# Side-chain changes in a minibinder against a Secundilactobacillus LXG protein

The target was an LXG domain-containing protein from Secundilactobacillus, possibly a single domain of it.

Target sequence: MKPNNMASYLPVLTQIIENTDKTGGEMNADFEQLRQAIDQDQVAGLGTETLTTIKATFQKGTDTYTQNLNQLQQASVPVRILGKHKQLVSAYRNYAEACQAMVNAIDPEQQTVDVEAFDTSEHEQENMMEKVTNAAQRIMATVM

Starting minibinder sequence: SVIEEARQAILNGAKEYFKDRPNGPKQLQRYSNIIQLRFLEVVVAVEEAGGSLSEEEIKELAEKEFNELVKMLDSKQ

Here is the predicted structure of the unmutated complex.
């Protein structure tokens, strides 16, 4: 395999972007349920079993994002996009860290969510996903 | 050009996929980067081949990339 050409790199980028979207979609129903409970001040009403399930779903998604980050860090990168790739890695790392912060905000044993931490993590996920998208678009532009 | 025909084939296929689905236009926008990446897989494959691919081979690449897109979209239900 030729590790430094776009034909070898682009499938990795495609897989990461597709997997990121798929993983986000798998968590969406649980996120909407928890978001609504937070907004209605009814987190305890979900109960420990439901909160444990939601936290586990988010942890699984976060673990997937961490695996994607590792794949990006180990990718063979064409020299002409090395800087753009580093920007993608940095944004993706920040995204994964924000996702872990959201998981950490959920306490099923106490039936609580640290709402400030949860809200901050949601905002950071949105901000960093925009940066991931922009970095990916800059890499794609070098092919076009 | 055959490359532009490949781009349009993939884009039109994606539009057709979402045509009758809930929130189809919004979903098409959501996946715009992924759709573009699938087309770019065709571009880099043609460039790597150094001009040796026939028009029919390029169309087959586009069909392959569109089938992979559909497979990914179907896995999301």
């Amino acid at each position: 395999m030729k590790p430094n050409n776009m034909a070898s790199y682009l499938p990795v980028l495609t897989q990461i972007i597709e997997n990121t979207d798929k993983t986000g979609g798998e968590m969406n129903a649980d996120f909407e349920q928890l978001r609504q409970a937070i907004d209605q001040d009814q987190v305890a009403g979900l109960g420990t079993e439901t909160l444990t399930t939601i936290k586990a779903t988010f942890q699984k998604g976060t673990d997937t994002y961490t695996q994607n980050l590792n794949q990006l860090q180990q990718a063979s990168v064409p020299v002409r996009i090395l800087g753009k790739h580093k920007q993608l890695v940095s944004a993706y790392r920040n995204y994964a860290e924000a996702c872990q912060a959201m998981v950490n905000a959920i306490d099923p044993e106490q039936q609580t969510v640290d709402v400030e931490a949860f809200d901050t993590s949601e905002h950071e996920q949105e901000n960093m996903m925009e940066k991931v998208t922009n970095a990916a678009q800059r890499i794609m532009a070098t092919v076009m | 050009s055959v490359i532009e025909e490949a781009r349009q084939a993939i884009l039109n296929g994606a539009k057709e996929y979402f045509k009758d689905r809930p929130n189809g236009p919004k979903q098409l926008q959501r996946y715009s980067n992924i759709i573009q990446l699938r087309f770019l897989e065709v571009v880099v494959a043609v460039e790597e081949a150094g001009g040796s691919l026939s028009e029919e081979e390029i169309k087959e690449l586009a069909e392959k990339e569109f089938n992979e897109l559909v497979k990914m979209l179907d896995s999301k239900q």

Every structure and binding outcome described here was computed, and nothing was measured experimentally.

## The helical face around target I17 and M140

The first design changed N33→L in the binder's second helix and came out ahead of the starting sequence in the prediction. The asparagine had hydrogen-bonded to target Q137, whereas the leucine lay against target I17, T133, A136 and M140. This largely nonpolar patch probably rewarded a hydrophobic side chain more than a polar bond. Elsewhere, binder E48 gained a hydrogen bond to target N5, and binder Q36 lost contact with target M144. This design became the parent sequence, the basis for further changes.

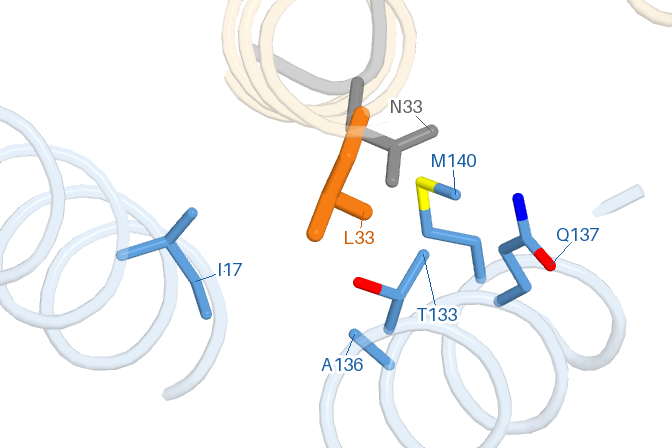
N33→L beside target I17, T133, A136, Q137 and M140, with the old side chain gray, the new one orange and target residues blue. Here and below, any dashes link polar atoms that lie close in one sampled model; only those that persist from model to model count as bonds in the text.

Combining I34→V, L37→V and L40→F in the same helix put the next design far behind the parent sequence in the prediction. Binder I34 had touched target I17, E18 and D21; L37 had met target L13, T14, I17 and M140; and L40 had covered target M140, V143 and M144. No reliable binding arrangement emerged. The valines may have left gaps, or the ring may have crowded the surface, but these effects could not be separated.

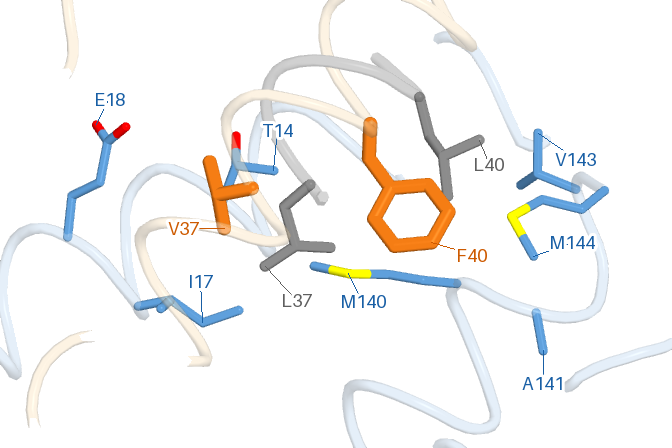
L37→V and L40→F near target T14, I17, E18, M140, A141, V143 and M144.

With L33→P, the prediction fell far behind. The complex could not be modelled with confidence. Proline lacks leucine's reach toward target I17 and M140, and it cannot donate a backbone hydrogen bond, so it probably also distorted the main binding helix.

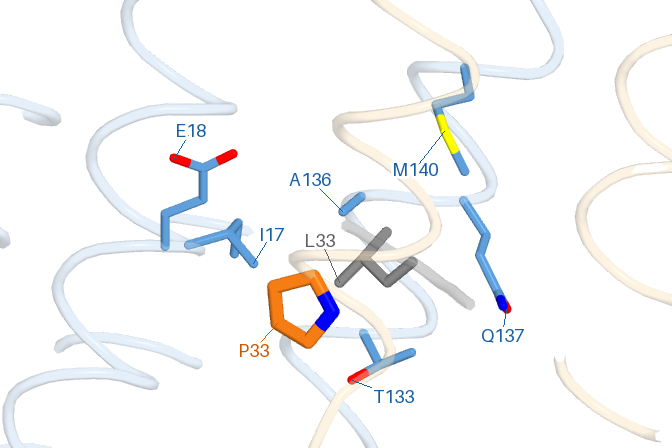
L33→P superimposed on the parent sequence's pose, with target I17, E18, T133, A136, Q137 and M140.

Q29→N, a turn earlier in that helix, came out about level with the parent sequence and was not retained. The glutamine had rested against target T133, while the shorter asparagine only grazed target T133 and Q137. That contact apparently contributed little.

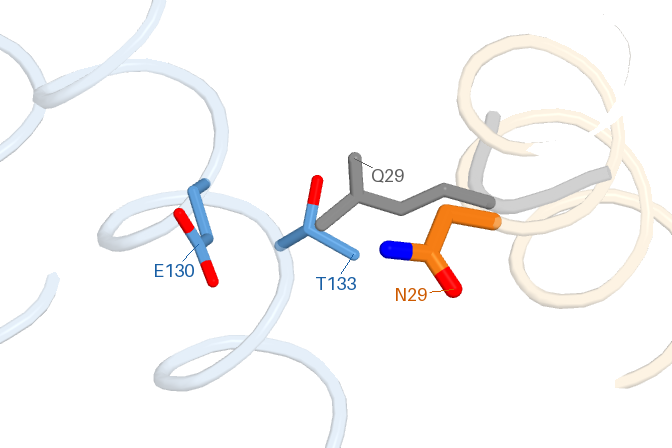
Q29→N near target E130 and T133.

## The surface around target P11 and T14, and its flanks

The design carrying E41→R came out behind in the prediction. Binder E41, further along the second helix, had touched target P11 and hydrogen-bonded to target T14. Arginine reached both without making that bond, and the binder also lost its L37 contact with target T14 and its E48 bond to target N5. A long, positively charged side chain seemed a poor match for this uncharged site.

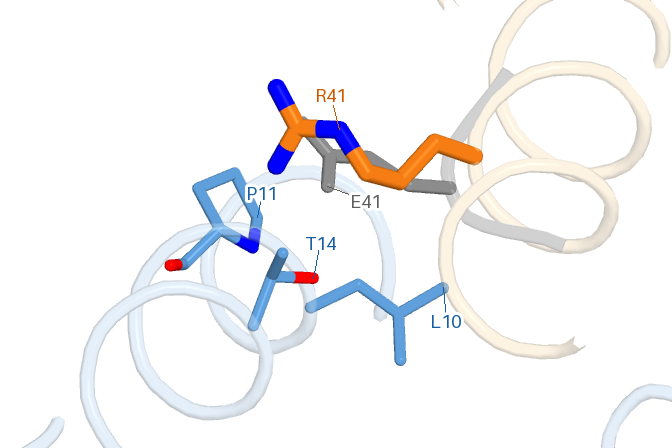
E41→R beside target L10, P11 and T14.

Shortening the same residue, E41→D, left the design far behind in the prediction. No dependable pose was found, even though the charge was unchanged. Aspartate offers less nonpolar surface to target P11, holds its charge nearer the backbone and favors helices less than glutamate, any of which might have mattered.

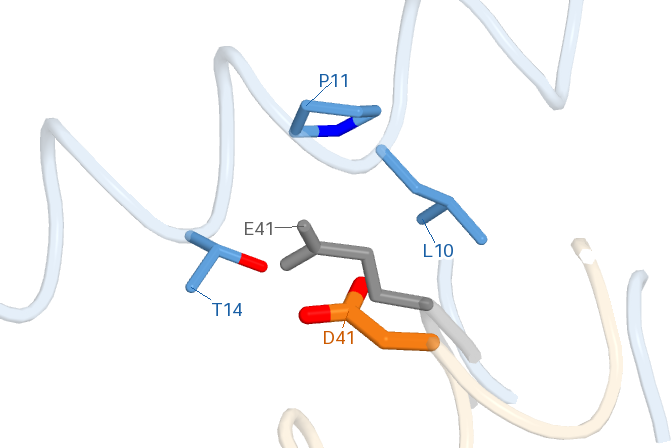
E41→D beside target L10, P11 and T14.

A design with I3→D, I34→Y and L40→W came out far behind. Binder I3, in the first helix, had made no consistent target contact, whereas I34 and L40 sat within the interface. The model could not place this binder reliably. The aromatic rings may have been too bulky near target I17 and M140, although the aspartate could also have disturbed the binder's fold.

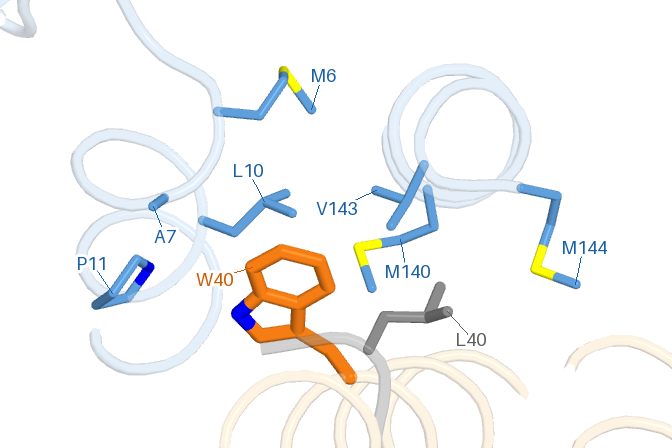
L40→W among target M6, A7, L10, P11, M140, V143 and M144.

E4→I, L40→R and E48→K together placed the design far behind in the prediction. Binder E4 had only brushed target M144, while E48 had hydrogen-bonded to target N5 and the backbone of target A7. The resulting pose was too uncertain to interpret. A charge in place of L40, against the target's methionines and V143, was a plausible liability but was not tested alone.

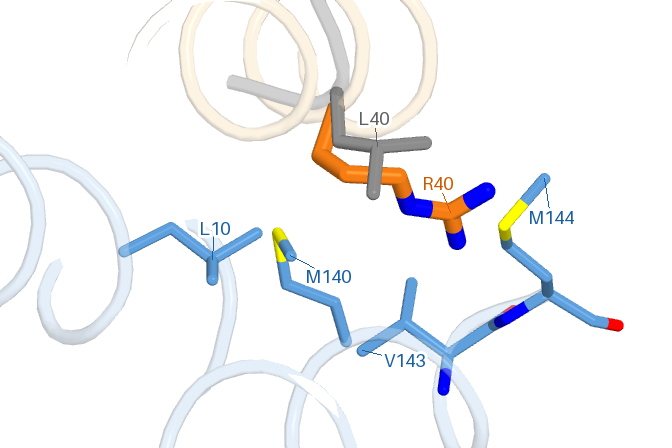
L40→R near target L10, M140, V143 and M144.

For R30→Q, L33→F and E48→R, the prediction came out far behind the parent sequence. These changes removed the charge that binder R30 had paired with target D21, enlarged the hydrophobic residue at position 33 and reversed the charge facing target N5. Without a trustworthy model of the complex, none could be singled out.

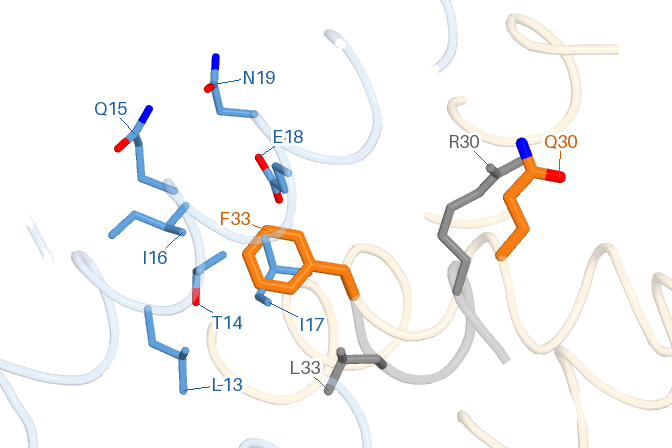
L33→F and R30→Q superimposed on the parent sequence's pose, with target L13 through N19, including I17 and E18.

The single change E41→K came out far behind. Lysine touched target T14 but kept neither the hydrogen bond to it nor the contact with target P11. The losses spread along the helix, as binder L37 parted from target L13, V44 from target V143, and E48 lost its bond to target N5. As with arginine, a long cationic side chain appeared to unsettle its neighbors.

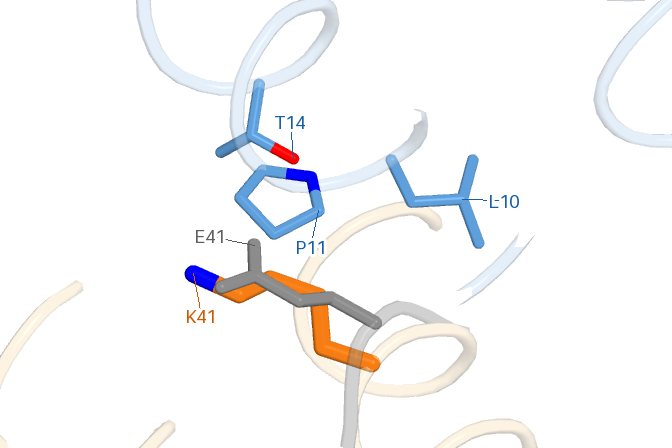
E41→K beside target L10, P11 and T14.

V44→M, one turn along, put the design far behind in the prediction. The valine had nestled among target M6, A7, L10 and V143, but methionine retained only L10. Binder F39 reached target M144, while binder I34, L37 and E41 lost contact with target E18, L13 and P11, respectively. The longer side chain probably fitted this hollow poorly and shifted the helix.

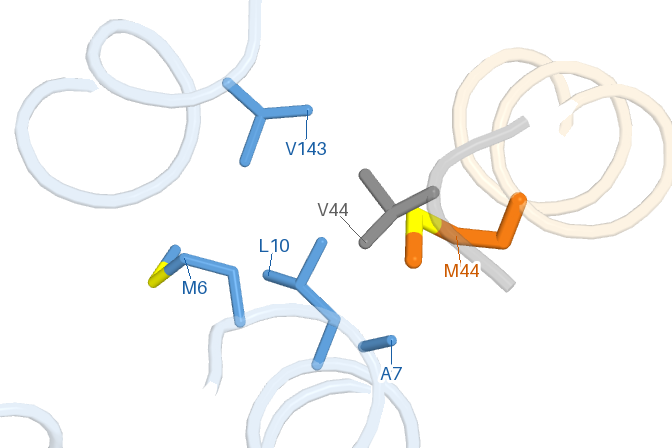
V44→M among target M6, A7, L10 and V143.

The design combining L33→A, E41→H and E48→D came out behind. Histidine preserved the bond to target T14 and added contact with target L10, aspartate kept the bond to target N5, and binder K26 gained a salt bridge to target E126. Alanine, however, only skimmed the patch that leucine had filled, and binder L40 and V44 both left target V143. Reduced hydrophobic contact may have outweighed the gains, though no change was isolated.

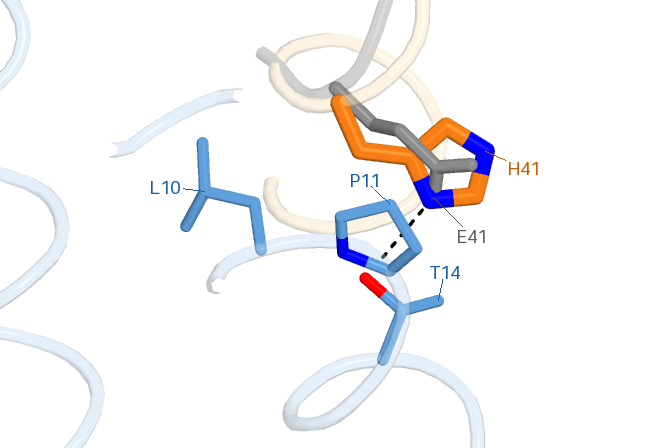
E41→H beside target L10, P11 and T14.

With L37→F, L40→E and E41→K, the design came out far behind in the prediction. It yielded no credible pose. The lysine had already been costly alone, so the effects of a ring near target L13 and a carboxylate near target M140 remained unresolved.

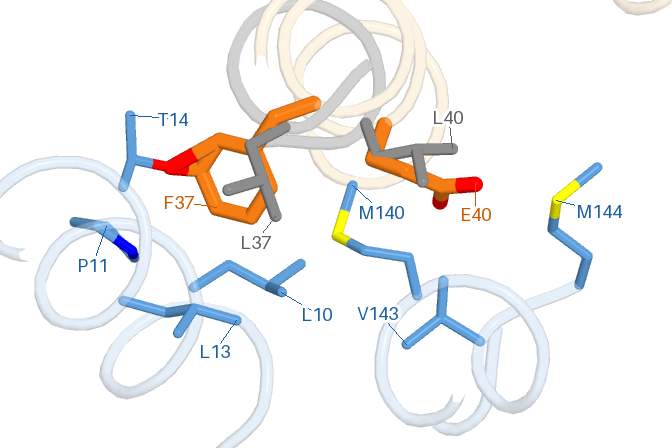
L37→F and L40→E near target L10, P11, L13, T14, M140, V143 and M144.

## The edge at target N5 and A7

E48→L, late in the binder's second helix, left the prediction far behind the parent sequence. Leucine still touched target A7 but could not hydrogen-bond to its backbone or to target N5. Binder V44 also lost contact with target V143.

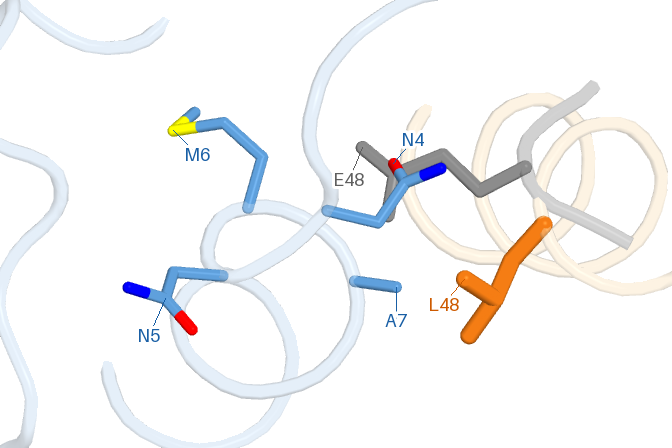
E48→L near target N4, N5, M6 and A7.

E48→A came out roughly even in the prediction, and the parent sequence was kept. Alanine gave up the same hydrogen bonds and made only glancing contact with target A7. Those bonds therefore seemed dispensable, and leucine's penalty more likely arose from placing a bulky hydrophobic group at this partly polar edge.

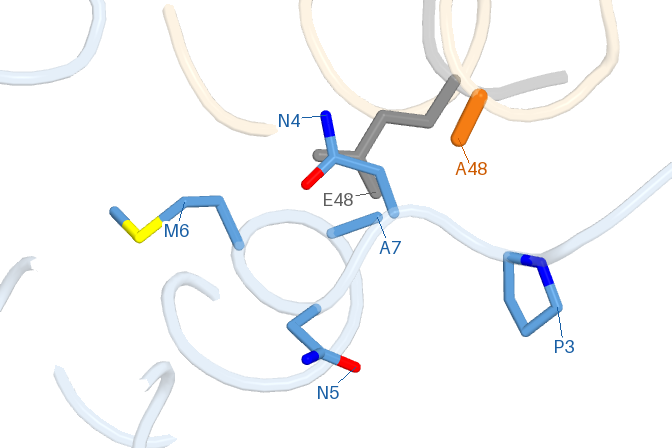
E48→A near target P3, N4, N5, M6 and A7.

## Along the target helix from L10 to D21

Together, Y31→A, L37→I and E41→I came out far behind. Alanine lost the hydrogen bond and close contact that binder Y31 had made with target D21. Binder I37 reached target L10 but gave up I17, and I41 lay against target L10 and P11. Binder V44 lost target L10 and V143, while the first helix gained contact with target M144. The binder may have been seated differently, but the responsible change was unclear.

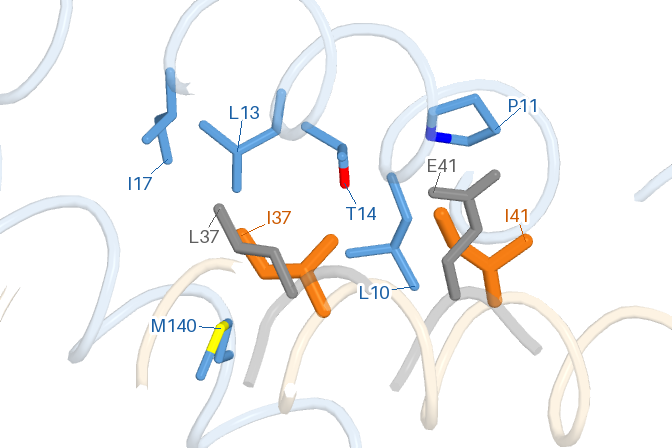
L37→I and E41→I near target L10, P11, L13, T14, I17 and M140.

The design with E41→V came out ahead in the prediction. Valine gave up the hydrogen bond to target T14 and sat against target L10 and P11. Binder R38 picked up contact with target T14, while L33 lost target I17. A compact nonpolar group probably suited the leucine and proline better than any charged residue tried here. Isoleucine had made the same contacts, but its accompanying changes prevented a fair comparison. This design became the parent sequence, carrying L33 and V41.

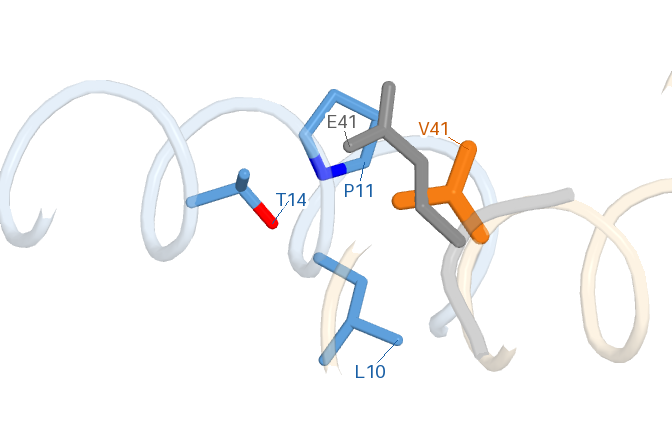
E41→V beside target L10, P11 and T14.

## The rims at target D21 and V143

R30→A, R38→P and E47→Q, all in the second helix, put the design behind in the prediction. The binder lost the salt bridges from R30 to target D21 and from R38 to target E18, and adopted a different pose. In it, Q47 rested against target V143, which the glutamate had only grazed. The lost charge pairs or a proline-induced bend could each have contributed.

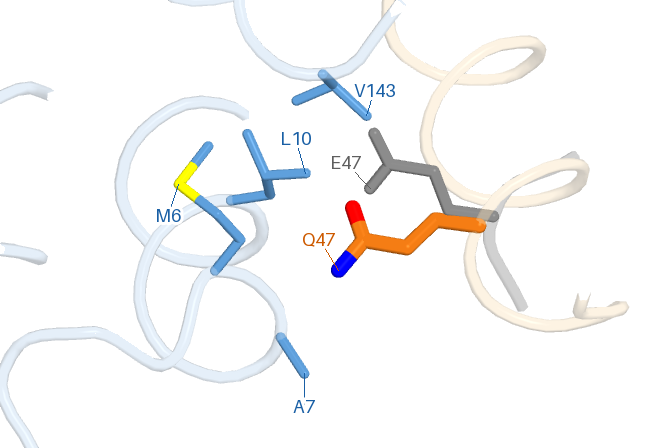
E47→Q near target M6, A7, L10 and V143, with the parent sequence superimposed on this design's pose.

The combination of V2→A, R30→M and E47→L came out ahead in the prediction. Methionine replaced the salt bridge to target D21 with simple contact, showing that this charge pair was not essential in the model. Neither binder A2, in the first helix, nor L47 touched the target consistently. Binder R7 reached target M144 and Q29 hydrogen-bonded to target T133, while binder R38, V43 and M72 lost contact with target T14, V143 and E18, respectively. These shifts did not clearly explain the gain, and all three changes were kept without individual credit.

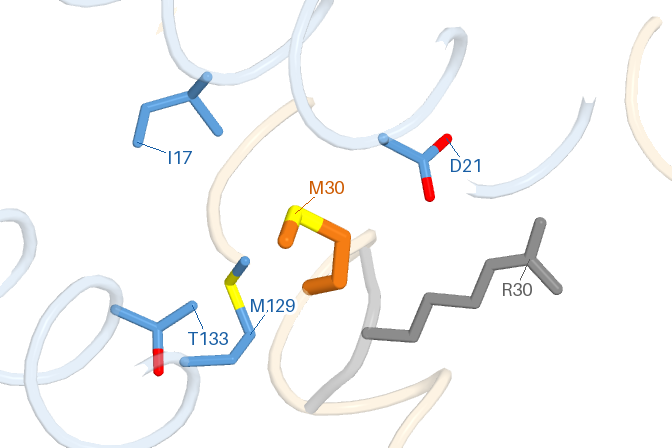
R30→M near target I17, D21, M129 and T133, with the previous binder superimposed on this design's pose.

## The resulting interface

The best design overall carried V2→A, R30→M, N33→L, E41→V and E47→L. It came out far ahead of the starting sequence in the prediction, with a confidently modelled interface.

Final minibinder sequence: SAIEEARQAILNGAKEYFKDRPNGPKQLQMYSLIIQLRFLVVVVAVLEAGGSLSEEEIKELAEKEFNELVKMLDSKQ

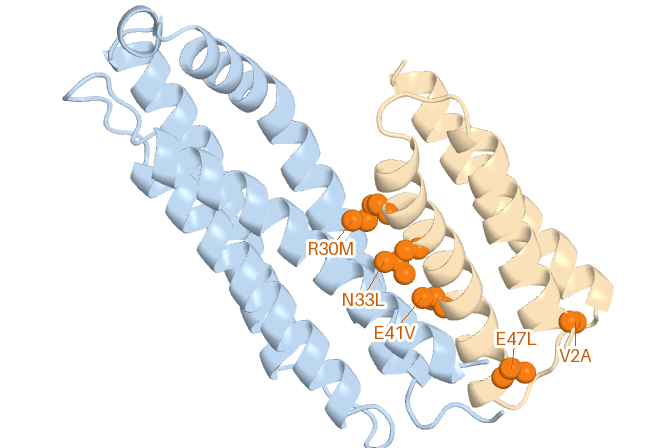
The final complex, with the target pale blue, the binder pale orange and the side chains that differ from the start as orange spheres.

The predictions favored a binder helix presenting a stripe of aliphatic side chains to the target's helices. Single changes gave the clearest support for leucine at binder position 33, against target A136 and M140; valine at 41, against target L10 and P11; and valine at 44, among target M6, A7, L10 and V143. Binder I34, L37 and L40 completed the stripe, covering target L13, I17, M140 and M144. Every design that altered them fell far behind, although each carried several changes.

Polar contacts bordered this core. Binder Y31 kept its hydrogen bond to target D21 and R38 its salt bridge to target E18, though neither was tested alone. The rim was more permissive elsewhere, accepting glutamine or asparagine at 29, arginine or methionine at 30, and glutamate or alanine at 48.

The predictions disfavored proline in the binding helix, arginine, lysine or aspartate at 41, methionine at 44 and leucine at 48. Combined changes also suggested avoiding aromatic rings at 33, 34, 37 and 40, and charges at 40. Overall, predicted binding was best with closely fitting nonpolar side chains in the center and polar ones around the edges.